Antibody substitutions against a Nosema phosphohydrolase

An arginine, next to a leucine in a surface loop, offers a positive charge and a long packing surface at this site on Nosema diphosphoinositol polyphosphate phosphohydrolase 1. All structures and binding outcomes here are computational estimates, not measurements.

Target: MSKTTKAGTIPVYGKDVILVQSIRHPGRLVLPKGKIKKGENPLDAAKRETLEETGAIGTIDPTVVFYNDSTVYYLMRVDKLLKNYDEKDERHRQQMKFDHVEDSLRVQDKIKRIVRDTKKHLE

Starting antibody Fv: VH: EVKLEESGGGLVQPGGSMKLSCAASGFSLGVYNVDWVRQSPEKGLEWVAEIFNENNEYAIHYAESVKGRFTVSRDDSKSSVYLQMNSLRAEDTGIYYCSGNEFRYWGQGTLVTVSA VL: QVVLTQSPGIMSASPGEKVTITCSASSSVYDIYWFQQKPGTSPKLWIYSTSKLMSGVPARFRGSGSGTSYSLTISRMEAEDAATYYCQQFDFKTITFGGGTKLEIK

A model of the two together, with the target as the first chain:
Amino acid sequence: MSKTTKAGTIPVYGKDVILVQSIRHPGRLVLPKGKIKKGENPLDAAKRETLEETGAIGTIDPTVVFYNDSTVYYLMRVDKLLKNYDEKDERHRQQMKFDHVEDSLRVQDKIKRIVRDTKKHLE
Amino acid sequence: EVKLEESGGGLVQPGGSMKLSCAASGFSLGVYNVDWVRQSPEKGLEWVAEIFNENNEYAIHYAESVKGRFTVSRDDSKSSVYLQMNSLRAEDTGIYYCSGNEFRYWGQGTLVTVSA
Amino acid sequence: QVVLTQSPGIMSASPGEKVTITCSASSSVYDIYWFQQKPGTSPKLWIYSTSKLMSGVPARFRGSGSGTSYSLTISRMEAEDAATYYCQQFDFKTITFGGGTKLEIK
Repeated sequence: MSKTTKAGTIPVYGKDVILVQSIRHPGRLVLPKGKIKKGENPLDAAKRETLEETGAIGTIDPTVVFYNDSTVYYLMRVDKLLKNYDEKDERHRQQMKFDHVEDSLRVQDKIKRIVRDTKKHLE
Repeated sequence: EVKLEESGGGLVQPGGSMKLSCAASGFSLGVYNVDWVRQSPEKGLEWVAEIFNENNEYAIHYAESVKGRFTVSRDDSKSSVYLQMNSLRAEDTGIYYCSGNEFRYWGQGTLVTVSA
Repeated sequence: QVVLTQSPGIMSASPGEKVTITCSASSSVYDIYWFQQKPGTSPKLWIYSTSKLMSGVPARFRGSGSGTSYSLTISRMEAEDAATYYCQQFDFKTITFGGGTKLEIK
């Protein structure tokens, strides 16, 4: 029924997760994601959207995958977090410790669940 | 016990300057973003400024009504946040609160009165 | 920038009465937060994400709404509920509050 039409990542930088302000709902912090372009594979879309929205560059672990609605999310181990990136003036990026993501009032329960399950894969 | 305490308020003439402090105890303020919110009878609560933590490179946002006149800063080694207020106007009169942890922590407020 | 308009500005309710306070946004928003403030004290976050009660908030409180129209409801007024209530929303790089509603006990 539901097909995957969007891709994103859980960008992990040290002990933190990189979140972004939702454009439509600025009171919310969400994982970076966006539409998969025609001819683009989901991993490449996830990397591209993460770079555009957060400035994060890193390596995707393709064995850690989560689905939510029509979006697939991949674990990304962030190597570099750019100061200048495409959407820095459109939505606020927020680096947040895992425990603070769980405690946050701005992060939806479904995103908290994904982040919580991602933590289990980090040794 | 988590506590925030504002200080530095008082009476000041229009055009004057004043520096407010917000000190935290019982938790690491450096982990949180901090907001300044003021309150007056005319406007109720009014957001003033936000300063982000070190992980977010101390990003700062100001309400338009104070931009260019107020400067927020923090010193995490002292678990403190500051609000430097310049070119004060009568409309800046109010109780100034600092707030952290997504508005879950508030201080008691410090009164700033801008009057000739 | 989104403007939040609260109604009424002041109201009174007898113990046991249902109370509804409204918060209207100048353009569509998704999440409204509510704060309770009693005289001489700092504001307290009371309801977050439109409808979720903070810990310790009595179950008689309810938040609801969508788009441009939001409300805080008390199913049965109690004396301890007398306070000023503010709605709040986040915008890009800014935060805005409503003008407040003072709720008094009759």

H: and L: mark the antibody's heavy and light chains, and unprefixed residues are the target's. Numbering is sequential along each chain.

Candidate 1. L:Phe90, in CDR-L3, rests against Gly27 and Arg106. Is predicted binding tighter, looser or the same with L:Phe90→Tyr? Result: Tighter, and this becomes the best design so far. The ring keeps both partners, while L:Tyr33 gains a hydrogen bond to the Gly27 backbone. The added hydroxyl has no evident target partner, so its benefit may be indirect.

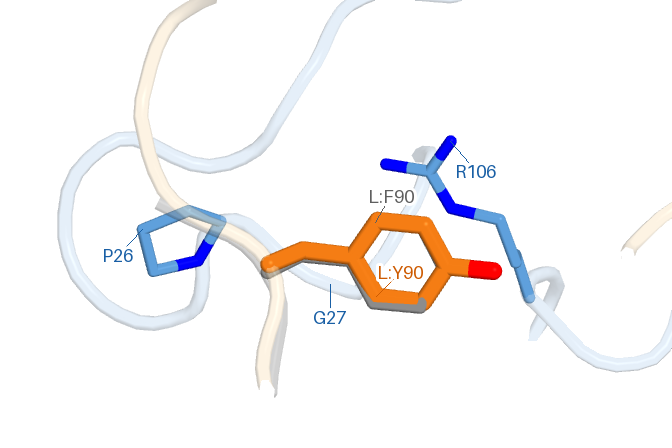
L:Phe90→Tyr, with the old side chain gray, the new one orange, and target residues Pro26, Gly27 and Arg106 blue. The close-ups each come from a single predicted structure, whose polar contacts are dashed; the text counts only contacts that most of the models share.

Candidate 2. H:Asn55, in CDR-H2, hydrogen-bonds to Asp16 and touches Gln95. H:Glu102, in CDR-H3, hydrogen-bonds to Ser104 and the Leu105 backbone and touches Arg106. What is the predicted effect of H:Asn55→Gln with H:Glu102→Met? Result: Strongly negative. No reliable binding arrangement emerges. Methionine cannot reproduce the carboxylate's hydrogen bonds, a plausible cause, although the glutamine may also hurt.

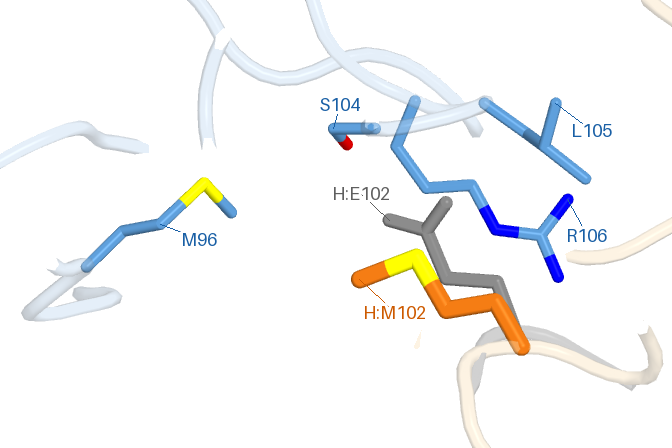
H:Glu102→Met beside Met96, Ser104, Leu105 and Arg106.

Candidate 3. Framework residue L:Tyr48 lies against Leu105, and L:Tyr90 against Gly27 and Arg106. Is L:Tyr48→Leu with L:Tyr90→Phe expected to bind worse than the best design so far? Result: Yes, far worse. The antibody shifts: L:Leu48 still meets Leu105, but L:Phe90 now contacts Arg28, Leu105 and Arg106. Undoing the earlier gain and removing a framework ring may both contribute.

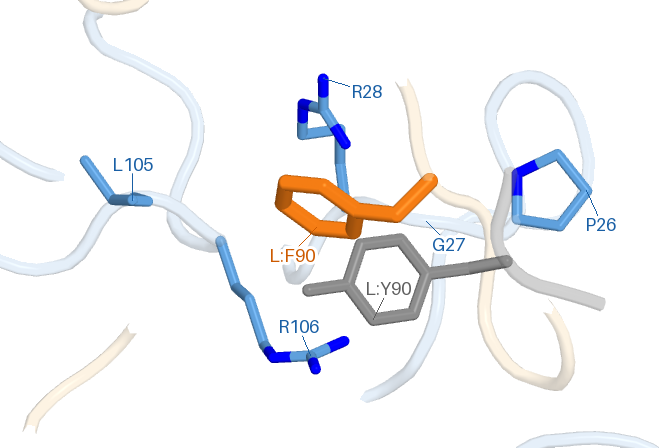
L:Tyr90→Phe among Gly27, Arg28, Leu105 and Arg106.

Candidate 4. L:Asp91, in CDR-L3, hydrogen-bonds through its backbone to Gln21. Should L:Asp91→Asn be considered a predicted downgrade? Result: No, essentially a lateral move, and it is not kept. The bond survives, presumably because it does not need the side chain's charge.

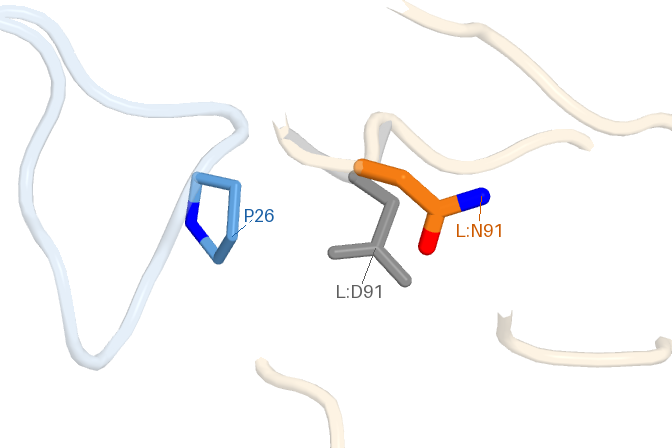
L:Asp91→Asn near Pro26.

Candidate 5. H:Phe52, in CDR-H2, touches His92 and Gln94, while L:Tyr90 touches Gly27 and Arg106. Does H:Phe52→Tyr with L:Tyr90→Trp outperform the best design so far? Result: No, computed binding is on par, and neither is kept. H:Tyr52 hydrogen-bonds to His92, and the L:Trp90 backbone to Arg106. Lost contacts with Gln94 and Gly27 may offset these gains.

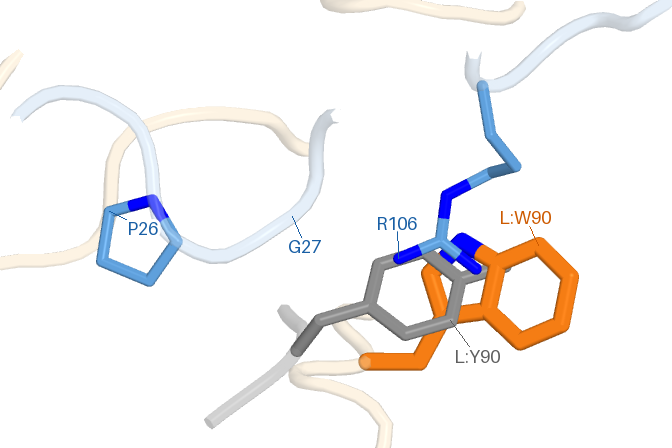
L:Tyr90→Trp with Pro26, Gly27 and Arg106.

Candidate 6. H:Glu102 holds the loop from Ser104 to Arg106, and L:Phe92, in CDR-L3, lies along Asp89, Glu90 and Arg91. What is the verdict on H:Glu102→Ile with L:Phe92→Lys: tighter, looser or the same? Result: Predicted binding is far looser, with no dependable placement of the antibody. As in candidate 2, a nonpolar residue replaces the glutamate, suggesting that its hydrogen bonds matter, though neither candidate isolates it.

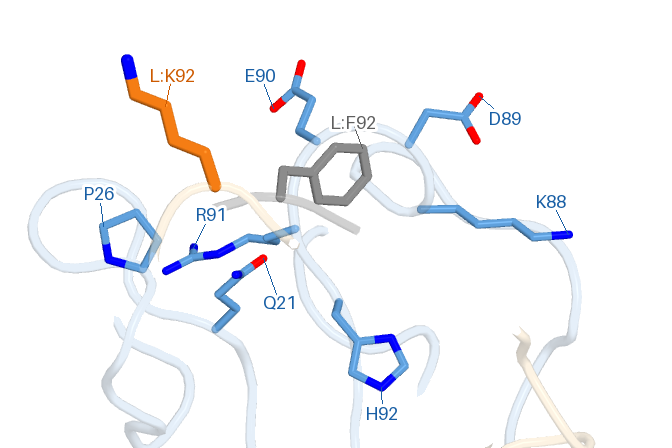
L:Phe92→Lys near Gln21, Asp89, Glu90 and Arg91.

Candidate 7. L:Asp31, in CDR-L1, forms a salt bridge with Arg28, and the L:Asp91 backbone bonds to Gln21. What effect does L:Asp31→Gln with L:Asp91→Leu have on modelled binding? Result: A strongly negative one. The complex is too uncertain for contacts to be read. Losing the charge that pairs with Arg28 is a likely cost, and leucine could also disturb CDR-L3.

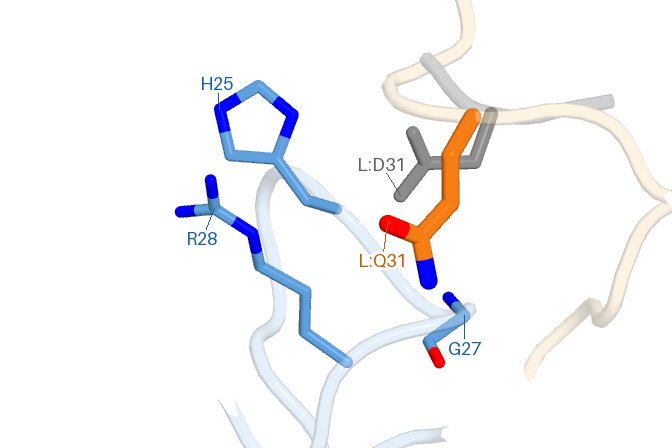
L:Asp31→Gln beside His25, Gly27 and Arg28.

Candidate 8. H:Asn55 contacts Asp16 and Gln95, and L:Phe92 borders Asp89, Glu90 and Arg91. Is H:Asn55→Gln with L:Phe92→Glu a worse predicted binder? Result: Yes, much worse. H:Gln55 keeps the Asp16 bond but leaves Gln95, while L:Glu92 trades the ring's packing for a backbone bond to Gln21. Glutamine may be too long here, or the target's acidic pair may repel glutamate.

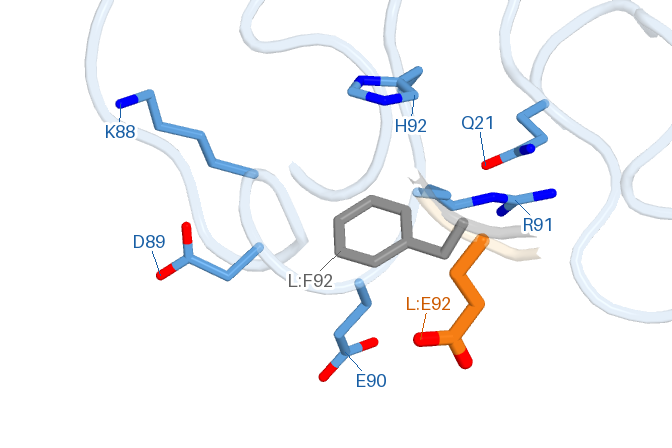
L:Phe92→Glu with Gln21, Asp89, Glu90 and Arg91.

Candidate 9. H:Val31, in CDR-H1, touches His100, and H:Asn55 meets Asp16 and Gln95. Should H:Val31→Asp with H:Asn55→Ser count as a downgrade? Result: No, a predicted upgrade, and both are carried forward. H:Asp31 retains His100 and adds a salt bridge to Lys97, H:Tyr32 reaches His100, and H:Ser55 keeps both partners. The new charge pair is a plausible reason, but serine's share cannot be separated.

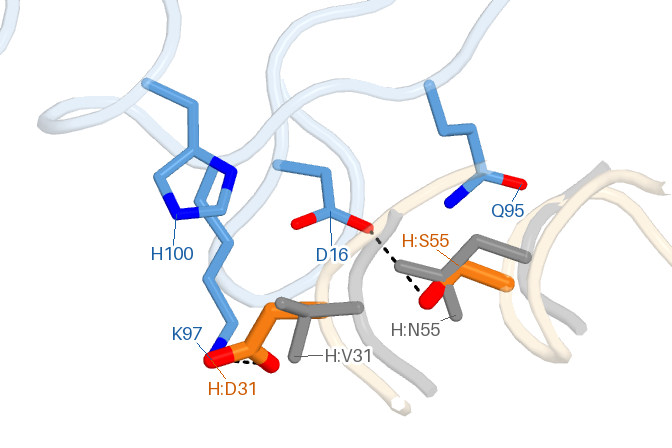
H:Val31→Asp and H:Asn55→Ser with Asp16, Gln95, Lys97 and His100.

Candidate 10. L:Tyr33, in CDR-L1, bonds to the Gly27 backbone, and L:Tyr48 leans on Leu105. Is it fair to say that L:Tyr33→Lys with L:Tyr48→Pro outperforms the best design so far? Result: No, it is predicted to underperform badly. L:Lys33 finds no lasting contact, and although L:Pro48 touches Leu105, L:Met54 no longer does. Proline may distort the framework, and lysine may suit this arginine-rich surface poorly.

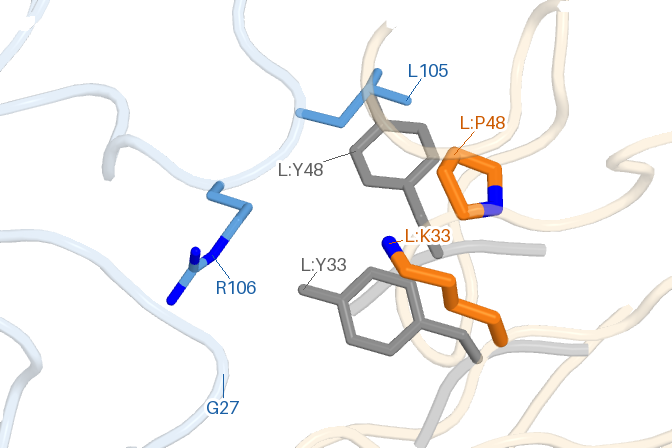
L:Tyr33→Lys and L:Tyr48→Pro with Gly27, Leu105 and Arg106.

Candidate 11. H:Asn56, in CDR-H2, sits against Gln94 and Gln95 and hydrogen-bonds to the latter's backbone. Does H:Asn56→Tyr leave computed binding tighter, looser or unchanged? Result: Far looser. Tyrosine makes no stable contact with the target. This lone substitution suggests that a short amide fits against the target strand where a bulky ring cannot.

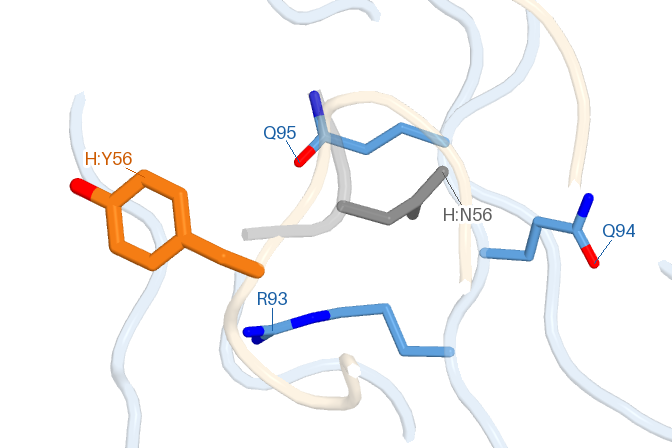
H:Asn56→Tyr beside Arg93, Gln94 and Gln95.

Candidate 12. L:Tyr30, in CDR-L1, touches Arg24 and His25, and L:Tyr90 touches Gly27 and Arg106. What is the expected effect of L:Tyr30→Gln with L:Tyr90→Leu? Result: Neutral, and neither is kept. Both retain their partners and L:Gln30 adds Pro26, while L:Tyr33 loses its Gly27 bond. Neither position appears to require a ring.

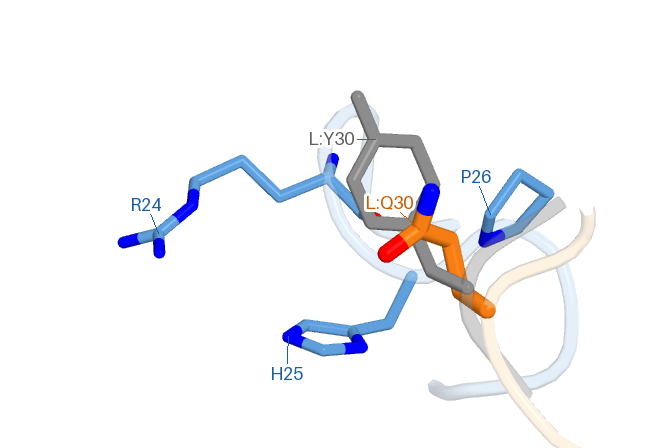
L:Tyr30→Gln with Arg24, His25 and Pro26.

Candidate 13. H:Ser28, in CDR-H1, has no persistent target contact, and the L:Asp91 backbone bonds to Gln21. Does H:Ser28→Pro with L:Asp91→Asn worsen predicted binding? Result: No, it improves, and both are kept. H:Pro28 remains off the target and L:Asn91 retains its bond. Elsewhere, L:Lys52 pairs with Asp109 and L:Tyr90 hydrogen-bonds to Arg106, while L:Tyr33 releases Gly27. Asparagine alone is neutral in candidate 4, so proline may help by stiffening its loop, but it is never tested separately.

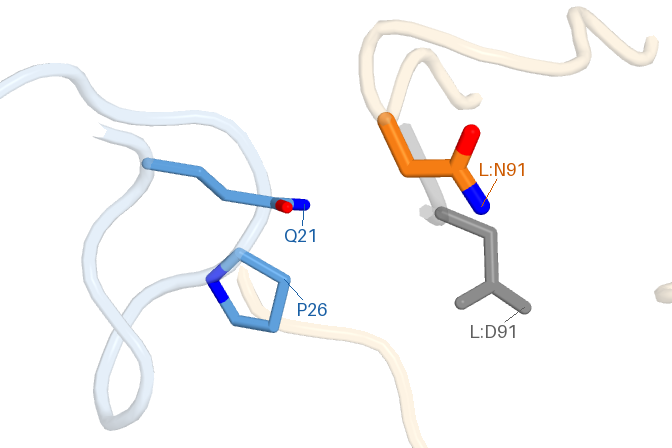
L:Asp91→Asn with Gln21 and Pro26.

Candidate 14. L:Tyr30 now touches His25 and Pro26, while L:Phe92 nestles among Gln21, Gly27, Arg28, Leu29, His92 and Arg106. Would L:Tyr30→Asn with L:Phe92→Val be a downgrade? Result: No, the prediction is about level, and neither is adopted. L:Asn30 only grazes the target, and L:Val92 bonds to Gln21 through its backbone. Gains elsewhere, including a salt bridge from H:Arg104 to Asp103, may compensate for the lost packing.

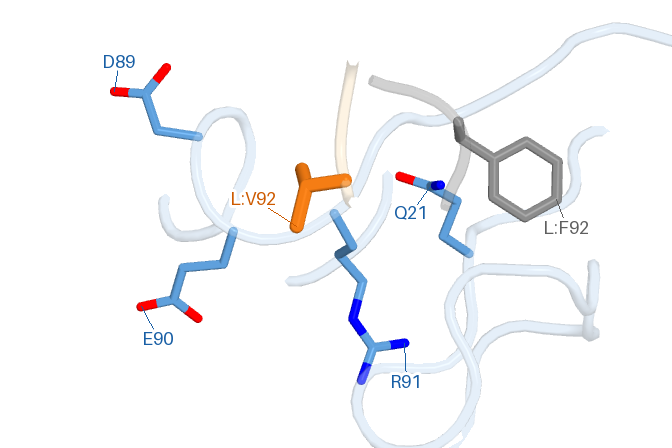
L:Phe92→Val near Gln21, Asp89, Glu90 and Arg91, with the old binder overlaid on the new pose.

Candidate 15. H:Asp31 pairs with Lys97 and touches His100, while L:Tyr30 meets His25 and Pro26. Does H:Asp31→Ser with L:Tyr30→Gln outperform the best design so far? Result: No, modelled binding is comparable, and neither is kept. L:Gln30 retains His25, and H:Ser31 hydrogen-bonds to Lys97, suggesting that a neutral polar partner can stand in for the salt bridge.

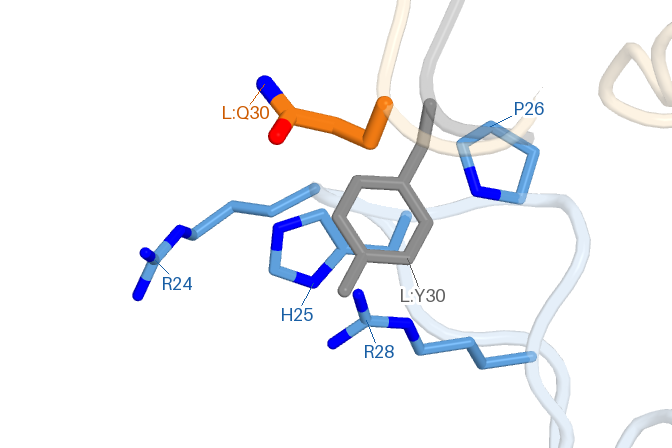
L:Tyr30→Gln beside Arg24, His25, Pro26 and Arg28.

The best design overall is candidate 13, predicted to bind far better than the start, with a confidently modelled interface. It carries H:Ser28→Pro, H:Val31→Asp, H:Asn55→Ser, L:Phe90→Tyr and L:Asp91→Asn.

Final design: VH: EVKLEESGGGLVQPGGSMKLSCAASGFPLGDYNVDWVRQSPEKGLEWVAEIFNESNEYAIHYAESVKGRFTVSRDDSKSSVYLQMNSLRAEDTGIYYCSGNEFRYWGQGTLVTVSA VL: QVVLTQSPGIMSASPGEKVTITCSASSSVYDIYWFQQKPGTSPKLWIYSTSKLMSGVPARFRGSGSGTSYSLTISRMEAEDAATYYCQQYNFKTITFGGGTKLEIK

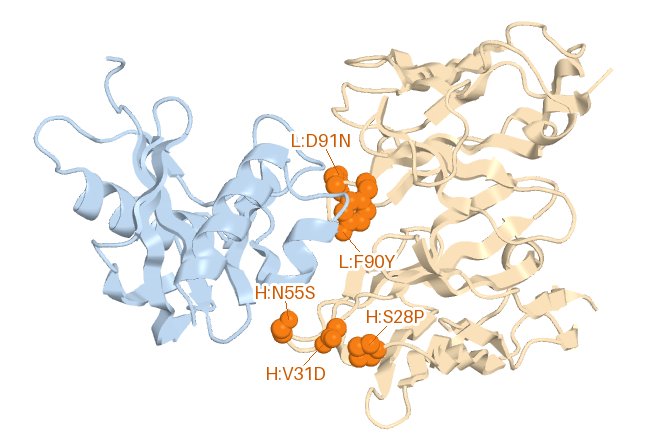
The final complex, with the target pale blue, the binder pale orange, and side chains that differ from the start as orange spheres.

The predictions favor compact polar residues along the target's strand: H:Asn56 at the Gln95 backbone, serine or asparagine at H:55, and aspartate or serine at H:31 facing Lys97. On evidence from paired substitutions, they also favor keeping H:Glu102 at Ser104 and Leu105, L:Asp31 opposite Arg28, and L:Tyr48 against Leu105. Beside Arg106, tyrosine beats phenylalanine at L:90, though tryptophan and leucine are tolerated in combination, and L:30 accepts smaller amides.

The clearest thing to avoid is a bulky ring at H:56. Nonpolar residues at H:102, glutamine at H:55 or L:31, charges at L:92, lysine at L:33 and loss of the L:48 ring all accompany large predicted losses, although none is tested alone.